Ranking nanobody variants against a DUF2507 domain-containing protein

The target is a DUF2507 domain-containing protein from Bacillaceae: MESRDETFGYDLLRNDILKEVFGQEHDSILYWVGKALARKYPLHTIEETIDFFEKANWGTLSLVKEKKQERLFELRGEWMDKKDDRCYQLEAGFLAQQVETWLSSYTAATQTKKKGIIHIQVESDLHDAIEA

The starting nanobody, numbered sequentially along the chain: ELQLVESGGGLVQAGGSLTVSCAASGRTEDVFYMGWSRQAPGKERELVAGIFDMGEISYADTVKGRFTISRDNAKNTLYLQMNSLKPEDTAMYYCAAAEFFEGGDITAYWGQGTQVTVSG

The predicted pose of the binder on its target:
């Protein structure tokens, strides 16, 4: 059996229980699971998030672009160079929720796979004129 | 542990309405999902409707507009209001819940089911 942290991430993504409960898995269902998980495990920094992805065996995460309302992450794993059928909506939802919490602003994420790398674009809706 | 008990099933005529309930007892603090699945004879179990901890709701296409899921948090009870019932809705309806376990694992719980039969 792998370590608790490694099993945790793998089980969440590839858990037969999720298949039993949801039947036909839809991308939006996994996205909501990711957001729920982030609320259970709130993180506070990019470094903590990168560490979480490593411990959860979700892959090597890096932040490659950061603006006030936009963050681009890249996610890499050895399995991604092969026929990779994983749905990365769970990771997208997780990142969206973490950033939403950091910025206190509605945040959404989309994911695309390009040449064995998963790109996760996280966009936040900040209001410049909002009173506190 | 968490236990789920369904009720409210029965025989109803096509076009009629029925509400099924699922009472949850035990620890519910870590439940992030509750929902309904159904299984007709000779068919695979399928998701009907589910609700997540922040109120996100998903419906199967075959029931959209006819069924409404809701949850009473004070009573830890999940409801499925079924309107405009069709014979194709005949199935055993199962309540399911999922919670995060220590270490981030997921544990699912199922009730024993309640039969809904829609006659012609």

All structures and outcomes here are computed rather than measured, so each statement about binding is a prediction from a modeled interface.

1. What happens if we swap Asp53 to Pro in the nanobody's CDR2? The candidate ranks far lower than the start, our parent sequence. Asp53 forms a salt bridge with target Arg39, and with proline the model finds no reliable placement for the binder. Proline removes the charge and restricts the backbone, and either could contribute.

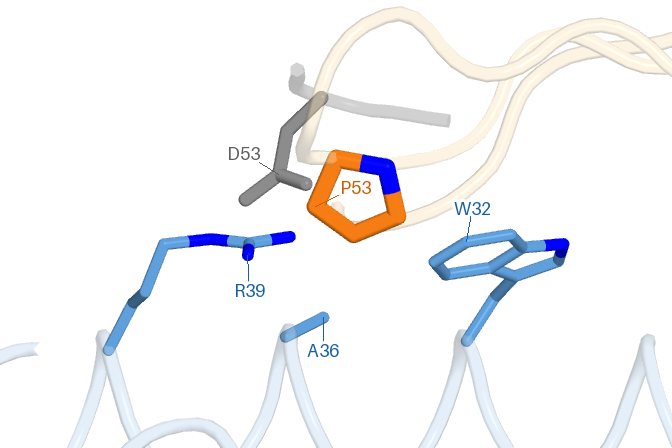
Asp53 to Pro, laid onto the parent's pose, with the old side chain in gray, the new one in orange and target Trp32, Ala36 and Arg39 in blue. Only one of the repeated predictions is pictured each time, with dashes for its possible hydrogen bonds; the description keeps to bonds found in a majority of the models.

2. How does an aromatic ring fare further along CDR2, with Glu56 to Phe? The predicted effect is strongly negative. Glu56 lies against target Trp32 while pairing with the charge of target Arg39. A ring could in principle cover the tryptophan, but it cannot supply the salt bridge, which may be why no dependable complex emerges.

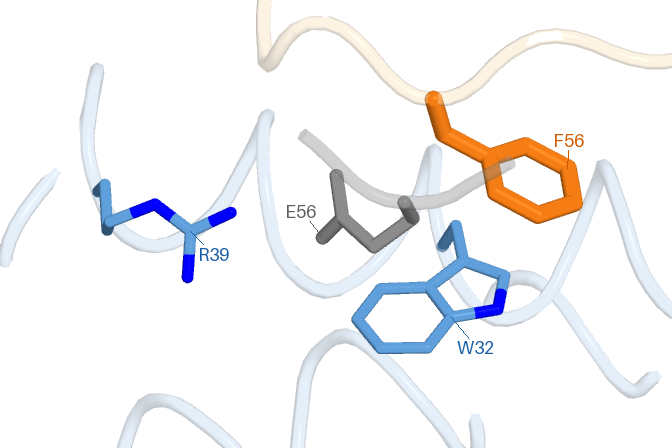
Glu56 to Phe, beside target Trp32 and Arg39.

3. Turning to CDR3, what would you expect from Phe100 to Arg? This candidate ranks far lower. The parent's ring rests on Ala36, Leu37 and Lys40 of a target helix. Arginine would bring a positive charge to a largely nonpolar patch beside a lysine, a plausible mismatch, though its position is too uncertain to read contacts from.

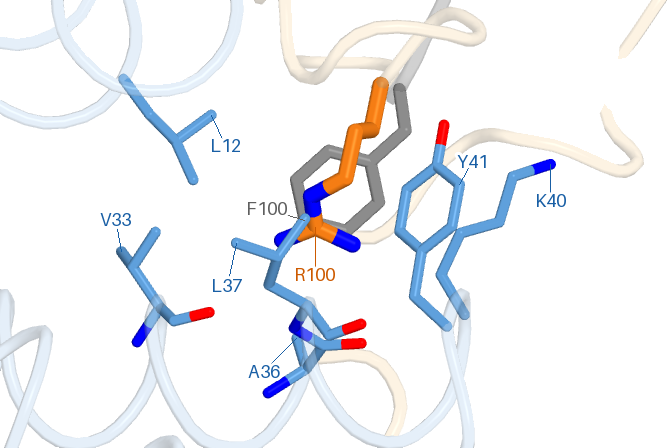
Phe100 to Arg, overlaid on the parent's pose, with target Leu12, Val33, Ala36, Leu37, Lys40 and Tyr41.

4. And the opposite charge, Phe100 to Asp? It too ranks far below the parent sequence, and the binder has no settled pose. Aspartate might complement target Lys40, but it is too short and polar to cover Ala36 and Leu37 as the ring does. Since both charges fare badly, lost hydrophobic packing is the likelier common cause.

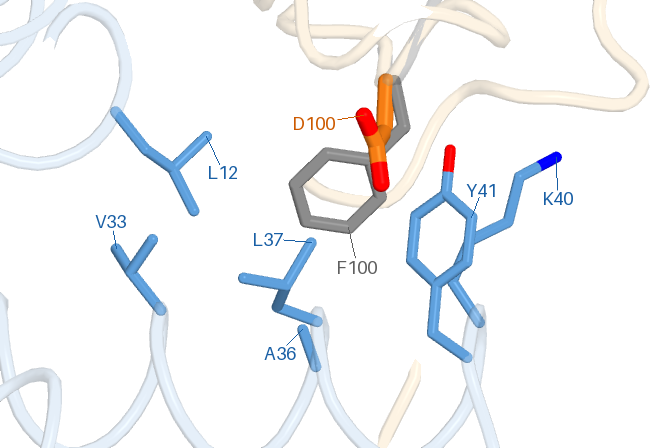
Phe100 to Asp, overlaid on the parent's pose, with target Leu12, Val33, Ala36, Leu37, Lys40 and Tyr41.

5. What does Asp30 to Tyr do in CDR1? Its predicted effect is large and negative. Asp30 makes a salt bridge with target Lys40, whereas the tyrosine candidate cannot be placed with confidence. The lost charge pair is a reasonable suspect, although the ring's bulk may also matter.

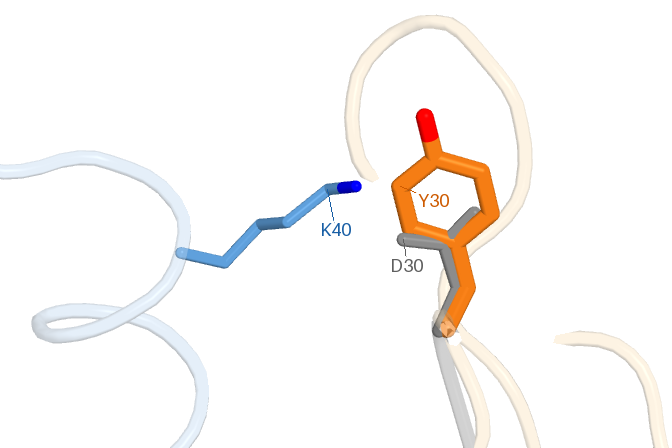
Asp30 to Tyr, next to target Lys40.

6. Back in CDR2, how does Asp53 to Asn compare with the parent sequence? It ranks far lower. Asparagine has nearly the shape of aspartate and can still form hydrogen bonds, yet it has no charge to pair with target Arg39, and the modeled complex becomes unreliable. This points to the charge itself more clearly than proline does.

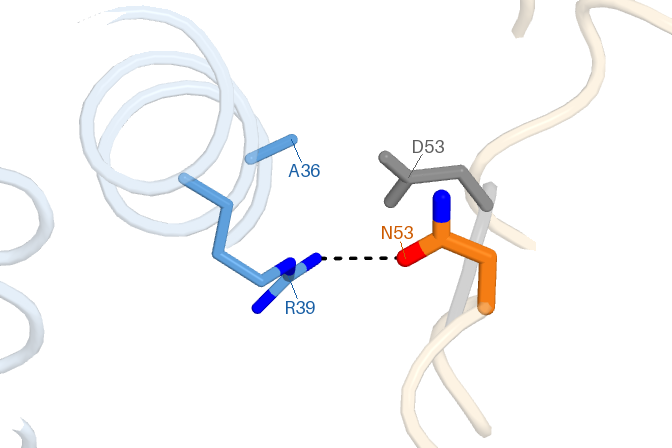
Asp53 to Asn, near target Ala36 and Arg39.

7. What if one hydrophobic residue replaces another in CDR1, Phe32 to Leu? The predicted effect is sharply negative. Phe32 sits against target Val33 and Ala36, and leucine yields no trustworthy arrangement. Perhaps those small target side chains need a broad, flat ring to reach and cover them.

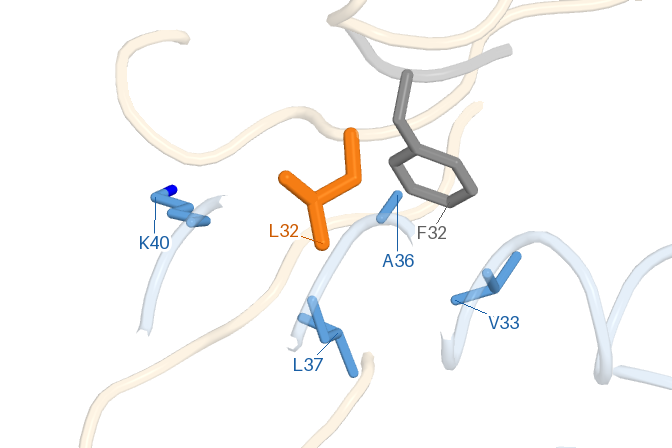
Phe32 to Leu, with target Val33, Ala36, Leu37 and Lys40.

8. Where would you place a charge reversal in CDR2, Asp53 to Lys? It ranks far lower, so the start remains the parent sequence. Lysine would put a like charge where aspartate pairs with target Arg39, and the binder's position is again unresolved. Repulsion may add to the cost, but what proline, asparagine and lysine share is the missing carboxylate.

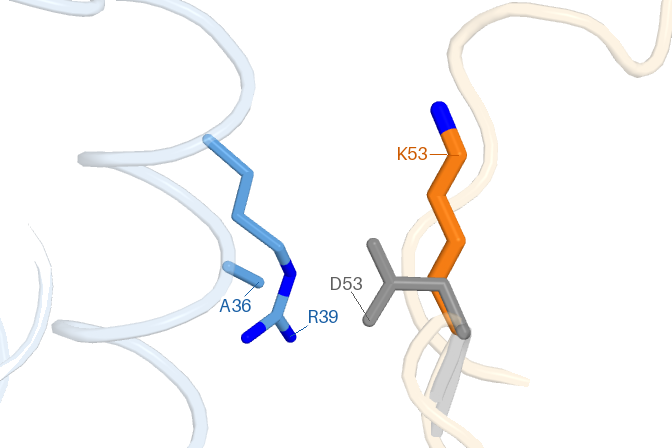
Asp53 to Lys, superimposed on the parent's pose, with target Ala36 and Arg39.

9. What comes of enlarging a CDR2 side chain, Ser58 to Phe? The candidate ranks higher. Serine only grazes target Ile29, while phenylalanine lies against Glu25, Ile29 and Trp32 on the target. The ring probably buries surface that serine leaves open, and no salt bridge is given up for it. Phe58 joins the parent sequence.

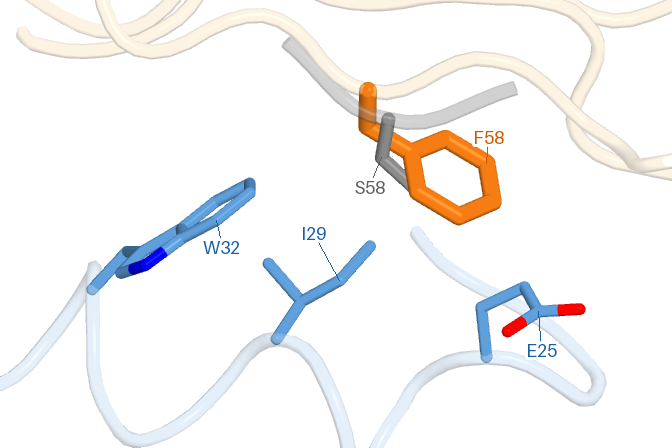
Ser58 to Phe, with target Glu25, Ile29 and Trp32.

10. How does CDR3 respond to Gly103 to Val? The predicted effect is about neutral. Glycine makes only glancing contact with target Tyr41, a loop residue. Valine forms a backbone hydrogen bond to it and packs against both Tyr41 and the target's Phe52. The contacts do not explain why these additions bring no gain, and the parent keeps glycine.

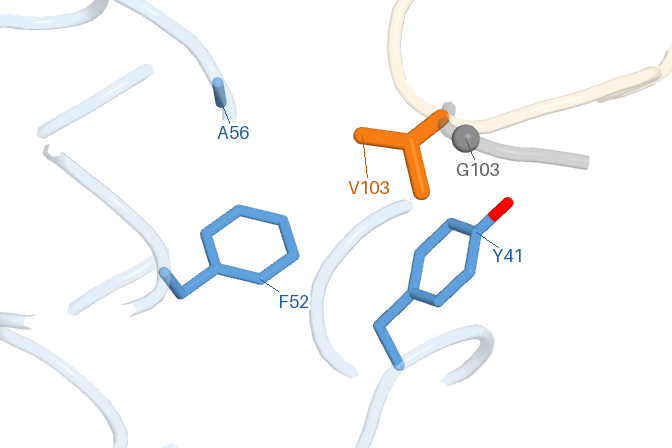
Gly103 to Val, with target Tyr41, Phe52 and Ala56.

11. What about Ala108 to Leu, later in CDR3? It ranks roughly level with the parent sequence and is not carried forward. Alanine scarcely reaches target Ile17 and Val21, whereas leucine presses against both and against Glu20. There seems to be room for a larger side chain, but filling it brings no clear predicted benefit.

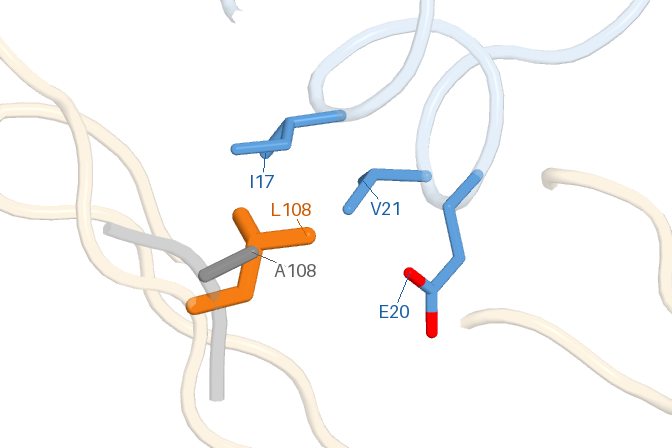
Ala108 to Leu, with target Ile17, Glu20 and Val21.

12. Suppose CDR2 takes another acid, Phe58 to Glu: which way does the ranking move? The candidate ranks far lower. The ring's packing against target Glu25, Ile29 and Trp32 gives way to a complex the model cannot settle. Glutamate is probably a poor partner for the nonpolar side chains and may be repelled by Glu25. Phe58 stays.

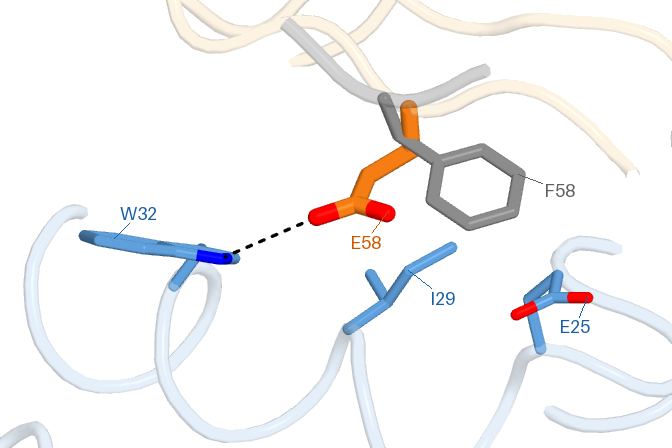
Phe58 to Glu, with target Glu25, Ile29 and Trp32.

13. What do you predict for Gly103 to Ile in CDR3? The ranking is essentially unchanged. Where glycine hardly meets target Tyr41, isoleucine contacts the target's Tyr41, Phe52 and Ala56, but binder Gly104 loses its backbone hydrogen bond to Tyr41. Gain and loss might cancel, though the similar result with valine suggests that packing here simply counts for little. Glycine is retained.

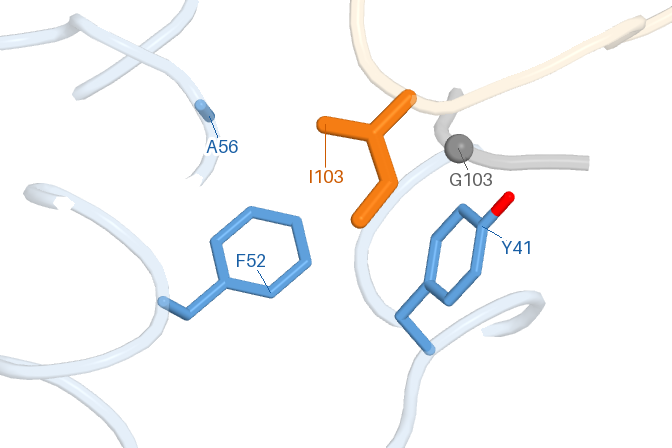
Gly103 to Ile, with target Tyr41, Phe52 and Ala56.

14. What follows from removing a CDR2 side chain altogether, Met54 to Gly? The predicted effect is positive. Methionine leans on target Arg39, glycine only brushes it, and the backbone hydrogen bond from binder Gly104 to target Tyr41 disappears too. These losses do not account for the improvement. One possibility is that glycine lets the loop sit more comfortably around Arg39. The parent sequence now carries Gly54 and Phe58.

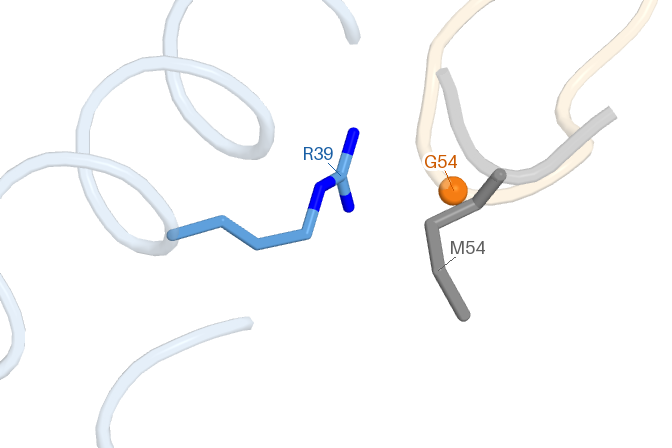
Met54 to Gly, beside target Arg39.

15. What difference does a hydroxyl make in CDR2, with Phe58 to Tyr? This candidate ranks higher, and the swap is kept. In the current parent, Phe58 contacts target Glu25 and Ile29, while tyrosine lies against Ile29 and Trp32. Elsewhere, Trp110 of the binder's framework gains a hydrogen bond to target Glu20. The benefit may come from the ring's altered packing, that distant bond, or both.

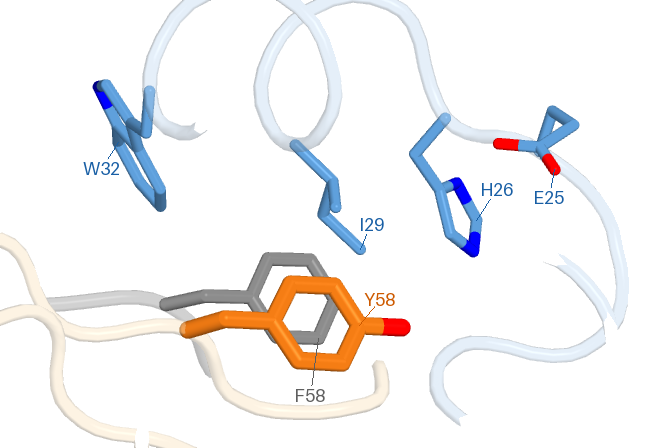
Phe58 to Tyr, with target Glu25, His26, Ile29 and Trp32.

The best design overall differs from the start by Met54 to Gly and Ser58 to Tyr. It ranks far higher than the start, and its interface is predicted with confidence.

Its sequence is: ELQLVESGGGLVQAGGSLTVSCAASGRTEDVFYMGWSRQAPGKERELVAGIFDGGEIYYADTVKGRFTISRDNAKNTLYLQMNSLKPEDTAMYYCAAAEFFEGGDITAYWGQGTQVTVSG

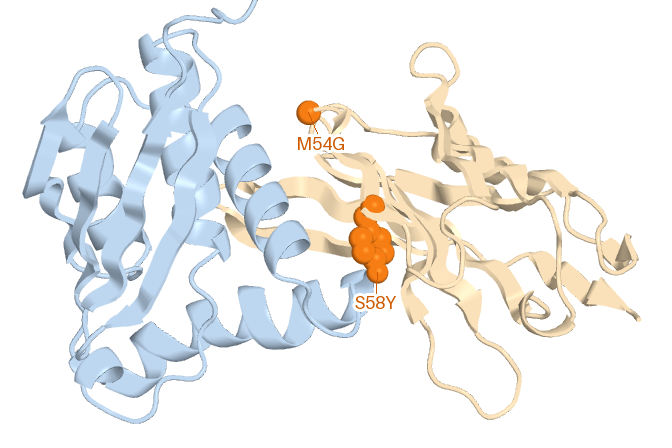
The whole final complex, with the target in pale blue, the binder in pale orange and the changed positions, Gly54 and Tyr58, as orange spheres.

So what does this target want from a binder? On its mostly helical site, the predictions favor acids facing the basic residues: binder Asp30 for target Lys40, and binder Asp53 and Glu56 for target Arg39. They also favor aromatic rings over the nonpolar surface, with binder Phe32 and Phe100 around target Val33, Ala36 and Leu37, and binder Tyr58 on target Ile29 and Trp32. At binder position 54, glycine is preferred to methionine. The binder's Tyr33, Leu47, Phe52, Ile106 and Trp110 complete the modeled interface, though no swap tests them.

The predictions argue against removing any of those acids, putting a charge at binder position 100 or an acid at 58, and shrinking Phe32 to leucine. Extra hydrophobic bulk at binder positions 103 and 108 is tolerated, but it adds contact without a clear gain in predicted binding.